Designing a minibinder against 3-oxoacyl-ACP synthase

This site on 3-oxoacyl-ACP synthase from Lewinellaceae asks a binder to satisfy two kinds of chemistry at once. One side is a cluster of aromatic and aliphatic side chains, largely on strands. The other is a helical surface where small nonpolar patches lie among acids, bases and amides. All structures and binding effects described here are computed, and none is measured.

Target sequence: MELTKTQKELKAAIVQQLLKMKQDSLDNIMQMQKMDNQEAKKEMEDGMNMFETGKVDQARNRVTARSGVADALAEDIRILNGIDTIEPTEEIQLGDVIHTDQGKFFVACASDAFEIDGETYQGISTDSPLFRALLGKHDGDTVSINGNEFTLKKSF

Starting binder, 67 residues: SELEFAIGFFSPREVELARRNAERILALPPEERERELEERLREAYGPGGMDAQMRLAFLLVKSALSQ

A model of the two together, with the target as the first chain:
Amino acid sequence: MELTKTQKELKAAIVQQLLKMKQDSLDNIMQMQKMDNQEAKKEMEDGMNMFETGKVDQARNRVTARSGVADALAEDIRILNGIDTIEPTEEIQLGDVIHTDQGKFFVACASDAFEIDGETYQGISTDSPLFRALLGKHDGDTVSINGNEFTLKKSF
Amino acid sequence: SELEFAIGFFSPREVELARRNAERILALPPEERERELEERLREAYGPGGMDAQMRLAFLLVKSALSQ
Repeated sequence: MELTKTQKELKAAIVQQLLKMKQDSLDNIMQMQKMDNQEAKKEMEDGMNMFETGKVDQARNRVTARSGVADALAEDIRILNGIDTIEPTEEIQLGDVIHTDQGKFFVACASDAFEIDGETYQGISTDSPLFRALLGKHDGDTVSINGNEFTLKKSF
Repeated sequence: SELEFAIGFFSPREVELARRNAERILALPPEERERELEERLREAYGPGGMDAQMRLAFLLVKSALSQ
């Protein structure tokens, strides 16, 4: 399948927007991790005894949970940086834009909605139920995900 | 529902991570839980937005508290 110049420019804009969103999110998570570490340190410094270690444990649990999110964000960024090396195929794949009656999606990693030139897009992962349901489908086909129906209109 | 619609966009690993985060928040004492939720809301409407993974966790918490 050949991409038009406009489609190539759209994909590049989407990738750059997603990279910005993911990097901003990673920066935010690192900021919150820093605050949680300071809270745990403060609780220990405030004369904490053995009977009050629960607050330190809760703060450390938040740090651990945010480390997992940070790792996922780093993986998302790695995926996004690799998209320009993907060769086109006839099948829906990583790096595709998908139009449905329920919205427009970009196959890379899950994201909040964003706009490119007034059109709203949302990232989805290749392991997502929506992407996996759309594998092997053609324009006009309908899939059902958690009680929500999506009709495939176009992909590139 | 908003939750069931959103889940369809995430991998099973991402959903599991969000569930662990939601369970952690739900296990917090009420005042700490309220503070955590307020921080998530501020992030959602602030510069940079909320990470989609943490937004899914927030939706899971809201769903559990509505039941």

Each design adds substitutions to the parent, the best design so far. Target residues are identified as such, and all others belong to the binder.

1. Should the binder carry Phe9 to His, Phe10 to Glu and Glu39 to Lys, its predicted affinity will fall sharply. In the parent, Phe9 of helix 1 nestles among target Phe105, Gln122, Ile124, Leu130 and Phe150, while Phe10 meets target Ala110. The variant cannot be placed reliably. Making this nonpolar contact polar is a likely cause, though no substitution is tested alone. The parent stays.

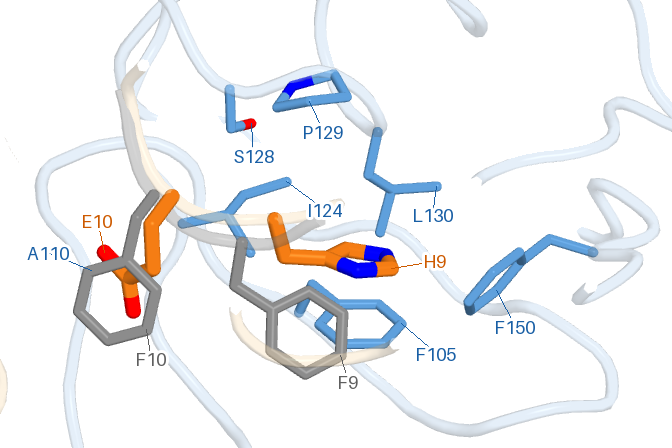
Phe9 to His and Phe10 to Glu, overlaid on the parent's pose near target Phe105, Ala110 and Leu130, with old side chains gray, new ones orange and target residues blue. Only one of the repeated predictions is pictured each time, with dashes for its possible hydrogen bonds; the text follows the consensus of the predictions, so the two can differ.

2. With Phe5 to Arg, Glu39 to Arg and Met54 to Gln in place, modelled binding rises. Position 5 trades contact with target Asn148 and Phe150 for a hydrogen bond to the backbone of target Gln102. Arg39 in helix 3 lies against target Arg62 despite their like charges, and Gln54 in helix 4 reaches target Ile29 as well as Val69. The credit cannot be divided, and all three carry forward.

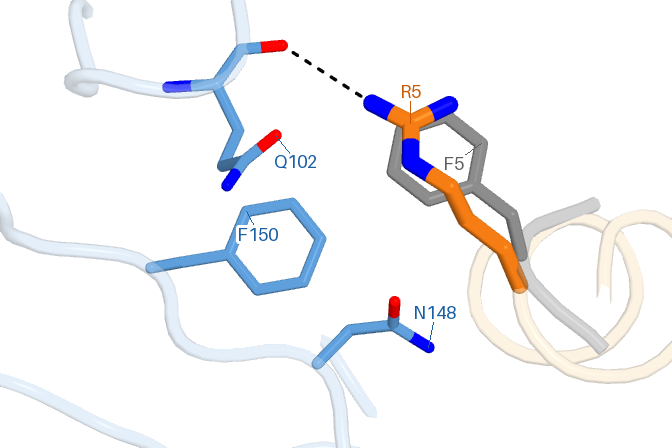
Phe5 to Arg, with target Gln102, Asn148 and Phe150.

3. Next to the parent, the Ser11 to His variant is predicted to bind about equally well. This loop residue gains a hydrogen bond to target Asp127, but the Gly49 backbone loses its bond to target Asn28, perhaps offsetting the gain. Ser11 stays.

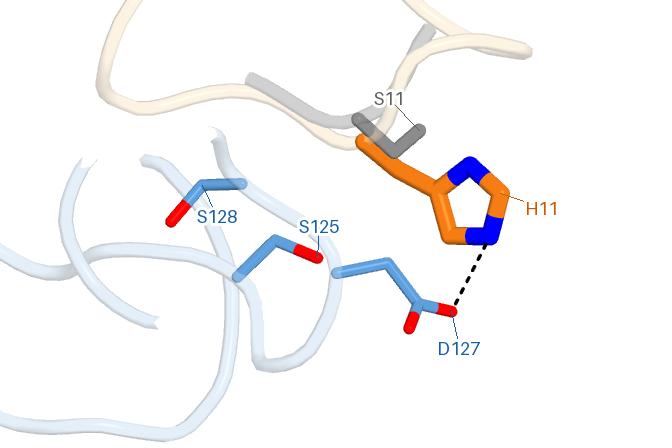
Ser11 to His, beside target Asp127.

4. Incorporating Arg39 to Glu is not expected to alter affinity appreciably. The reversion removes a positive charge beside target Arg62, along with most of the contact there. This suggests that the gain in design 2 comes mainly from its other substitutions. Arg39 stays.

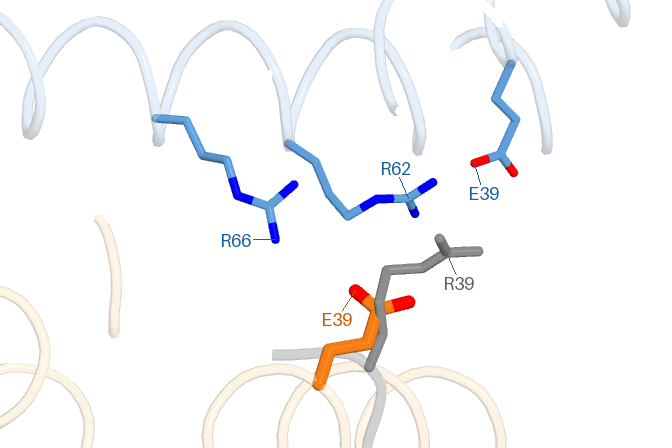
Arg39 to Glu, with target Glu39, Arg62 and Arg66.

5. Should the binder carry Glu14 to Ala and Arg55 to Lys, its computed affinity will hold steady. Ala14 in helix 2 removes an acid near target Asp76 and makes no lasting contact. Lys55 preserves the salt bridge to target Asp112, as either basic side chain can. Neither is kept.

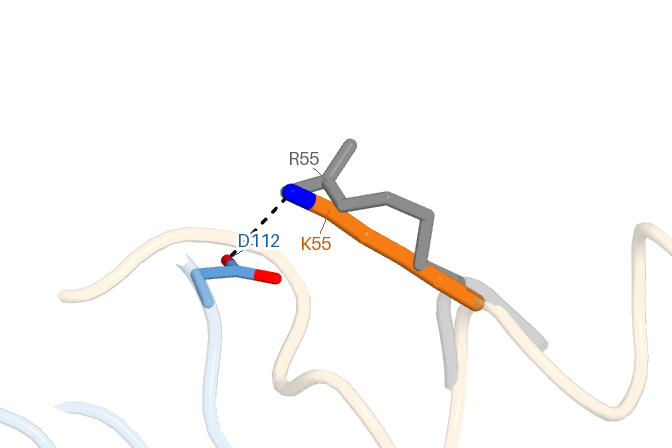
Arg55 to Lys, beside target Asp112.

6. With Gly8 to Asn, Phe9 to Trp and Ser11 to Thr in place, predicted binding falls steeply. In the parent, Gly8 and Phe9 form backbone hydrogen bonds with target Leu130 and Ser125, respectively. The variant has no dependable bound structure. Tryptophan may be too bulky for the Phe9 pocket, although the other substitutions could contribute. All are dropped.

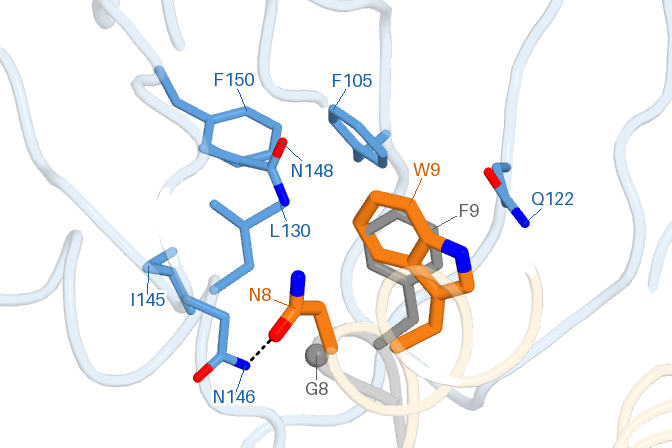
Phe9 to Trp and Gly8 to Asn, with target Phe105, Leu130 and Phe150.

7. Compared with the parent, the Arg39 to Leu variant is modelled to bind about as well. Leucine still rests against target Arg62. Basic, acidic and nonpolar residues thus fare similarly here, and Arg39 remains.

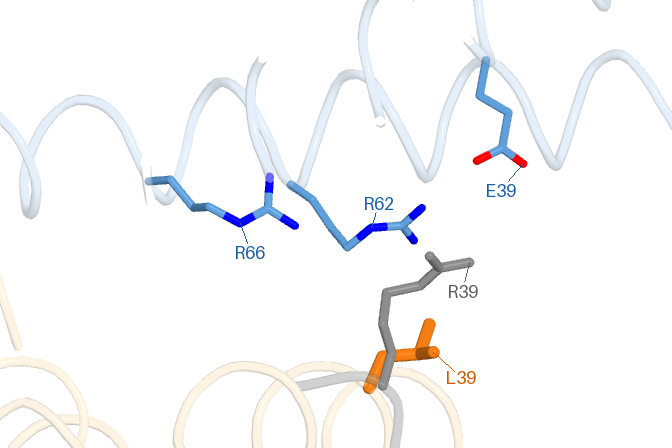
Arg39 to Leu, near target Arg62 and Arg66.

8. Incorporating Gly8 to Leu is predicted to boost affinity. The backbone bond to target Leu130 survives, and the new side chain settles against target Ile145, Asn148 and Phe150. Covering this largely nonpolar patch probably outweighs the loss of a backbone hydrogen bond from Glu4 to target Asn146. This becomes the parent.

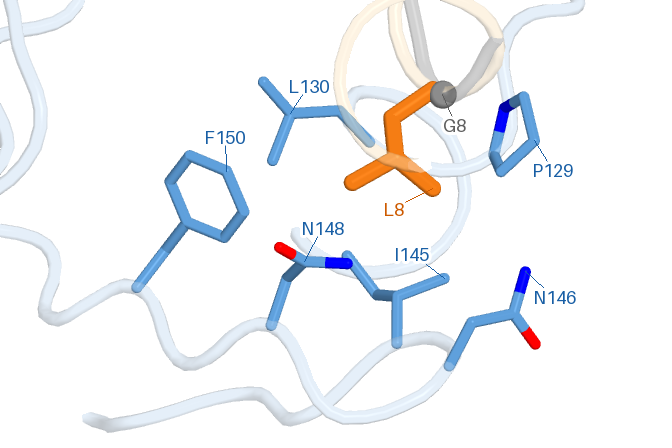
Gly8 to Leu, with target Leu130, Ile145, Asn148 and Phe150.

9. Should the binder carry Asn21 to Tyr, Glu43 to Asp and Gly49 to Thr, its expected affinity will fall. Tyr21 adds contact with target Val69, and Thr49 makes a backbone hydrogen bond to target Ser25. However, the shorter Asp43 in helix 3 loses the salt bridge to target Arg66 and only grazes target Met32. Lost reach is a plausible but untested cause. None is kept.

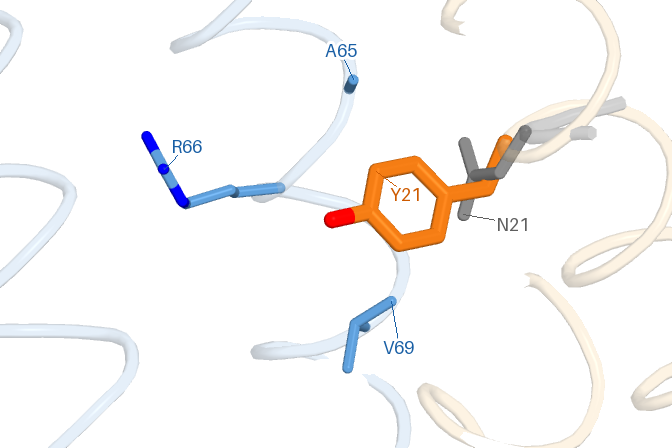
Asn21 to Tyr, with target Ala65, Arg66 and Val69.

10. With Asp51 to Ser in place, computed binding stays level. This loop position still touches target Leu73 but gives up its salt bridge to target Lys22. Exposed ion pairs often contribute little because water competes for them, which may apply here. Asp51 stays.

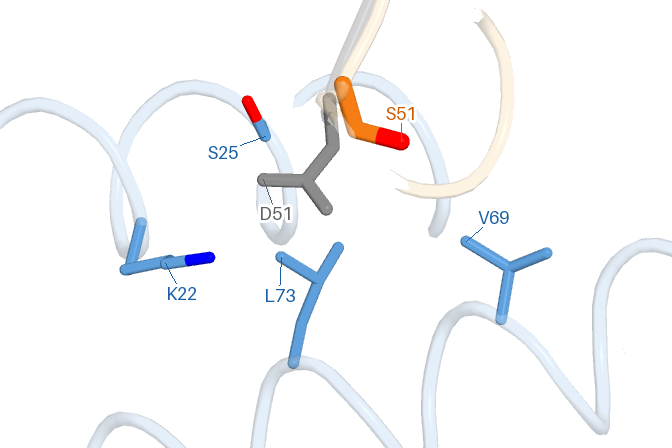
Asp51 to Ser, with target Lys22, Ser25 and Leu73.

11. Next to the parent, the Leu17 to Tyr variant is predicted to bind worse. Both side chains lie against target Gly68, but elsewhere Glu32 loses its hydrogen bond to target Gln58, and Gln54 leaves target Ile29. The larger ring on helix 2 may shift how the binder sits. Leu17 stays.

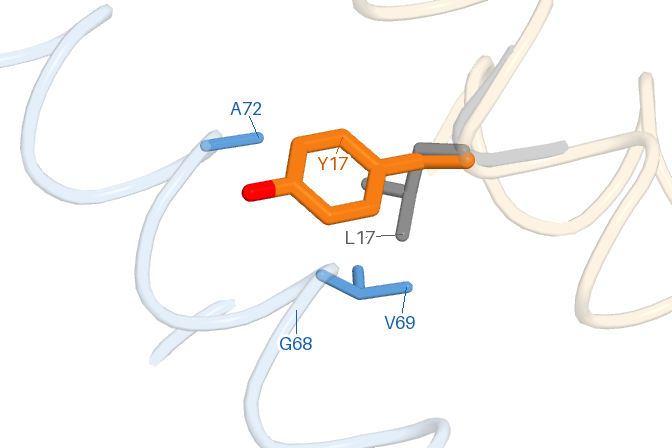
Leu17 to Tyr, with target Gly68, Val69 and Ala72.

12. Incorporating Pro47 to Thr leaves modelled affinity about the same. The loop gains a hydrogen bond to target Asn28, which proline only brushes. That bond may merely replace bonds to water. Pro47 stays.

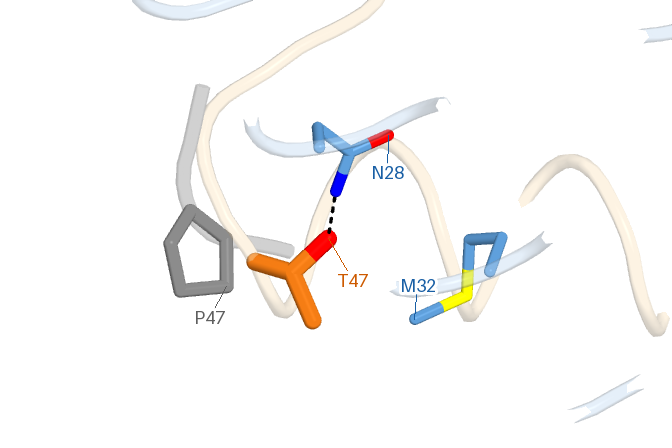
Pro47 to Thr, near target Asn28 and Met32.

13. Should the binder carry Gln53 to Phe, its predicted affinity will drop. The ring meets target Ala72, Leu73 and Asp76, while positions 53 and 54 both lose target Val69. Leaving that valine and placing a nonpolar ring against an acid may cost more than the new contacts return. Gln53 stays.

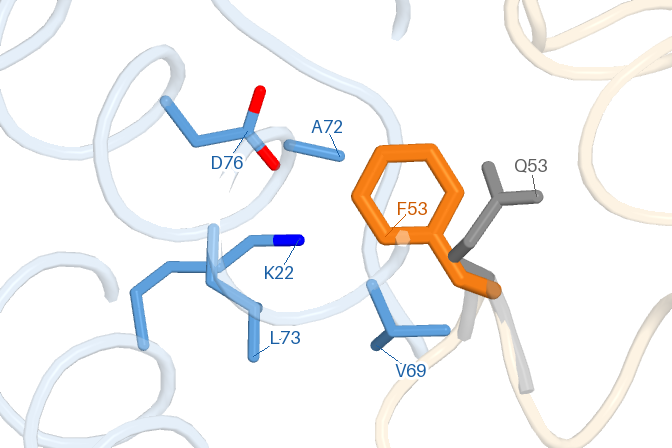
Gln53 to Phe, with target Val69, Ala72, Leu73 and Asp76.

14. With Glu14 to Ser and Glu32 to Asn in place, predicted binding rises. Ser14 removes the like charge near target Asp76, and Asn32 largely releases target Gln58. Meanwhile, Asn21 hydrogen bonds to the backbone of target Ala65, and Arg24 and Arg40 engage target Asn61. Charge relief alone is a doubtful explanation, since design 5 also removes Glu14 without a gain. Both substitutions carry forward.

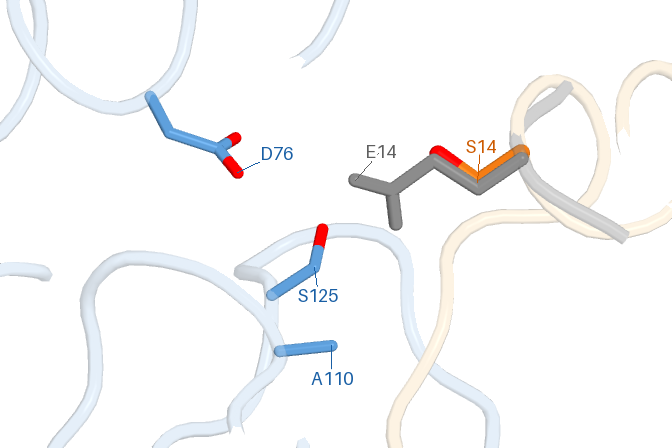
Glu14 to Ser, with target Asp76, Ala110 and Ser125.

15. Set against the parent, the Arg24 to Lys variant is expected to bind about equally well. From helix 2, lysine still reaches target Asn61 and adds target Thr64, while Arg40 loses its hydrogen bond to that asparagine. The effects may cancel. Arg24 stays.

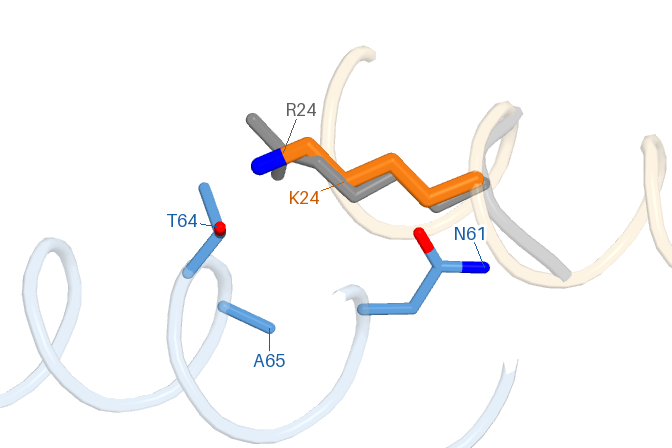
Arg24 to Lys, with target Asn61, Thr64 and Ala65.

16. Incorporating Phe9 to Tyr, Glu43 to Arg and Asp51 to His is predicted to reduce affinity greatly. Tyr9 retains the pocket contacts, but Arg43 and His51 forfeit salt bridges to target Arg66 and Lys22, respectively. Design 10 suggests that the latter bridge is dispensable. Charge reversal at position 43 or a hydroxyl in the nonpolar pocket is therefore more suspect, though neither is isolated. The parent stays.

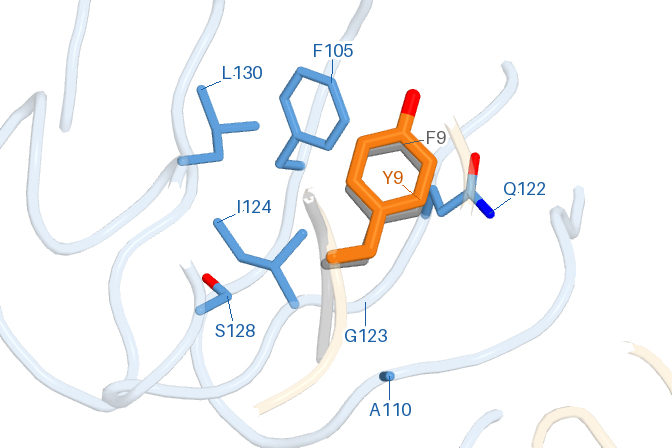
Phe9 to Tyr, with target Phe105, Gln122, Ile124 and Leu130.

17. Should the binder carry Leu41 to Met, its computed affinity will rise. Neither side chain at this helix 3 position makes sustained contact with the target, and the contacts do not explain the gain. Met41 is kept.

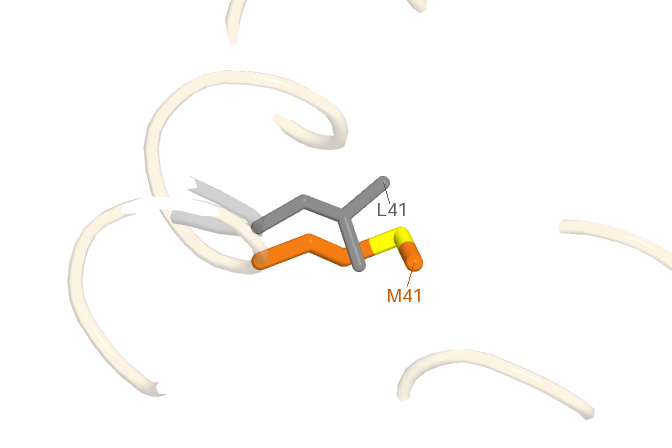
Leu41 to Met, with no target residue near enough to draw.

Design 17 is the best overall and is predicted to bind far better than the starting binder. It carries Phe5 to Arg, Gly8 to Leu, Glu14 to Ser, Glu32 to Asn, Glu39 to Arg, Leu41 to Met and Met54 to Gln.

Final sequence: SELERAILFFSPRSVELARRNAERILALPPENRERELERRMREAYGPGGMDAQQRLAFLLVKSALSQ

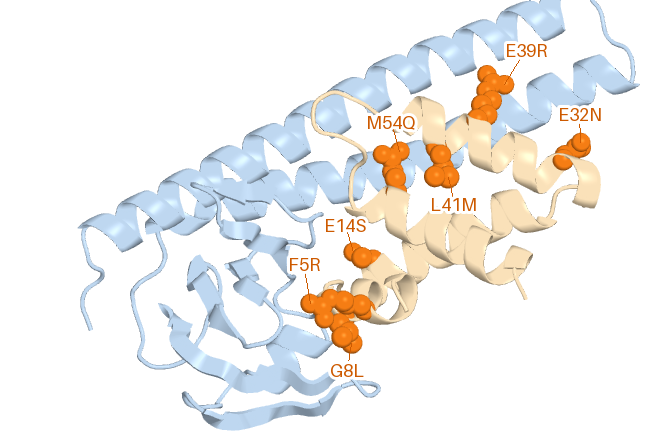
The final complex, with the target pale blue, the binder pale orange and side chains that differ from the start as orange spheres.

The predictions favor a nonpolar anchor on helix 1, secured by backbone hydrogen bonds. Phe9 sits among target Phe105, Ile124 and Leu130, while Leu8 covers target Ile145 and Phe150. Every design that replaces Phe9 fares far worse, although each also carries other substitutions.

Along the target's helices, the predictions favor Leu17 against target Gly68 and Gln53 against target Val69, and they disfavor the aromatic replacements tried at both. Position 43 appears to need an acid long enough to reach target Arg66, so shortening it or reversing its charge looks risky. Arg5 with Gln54, and Ser14 with Asn32, are supported only in combination, while Met41 helps without a direct contact.

Position 55 pairs with target Asp112 as either arginine or lysine, and positions 24, 39 and 51 each tolerate the single substitutions tried. Extra hydrogen bonds from loop positions 11 and 47 bring no clear predicted gain.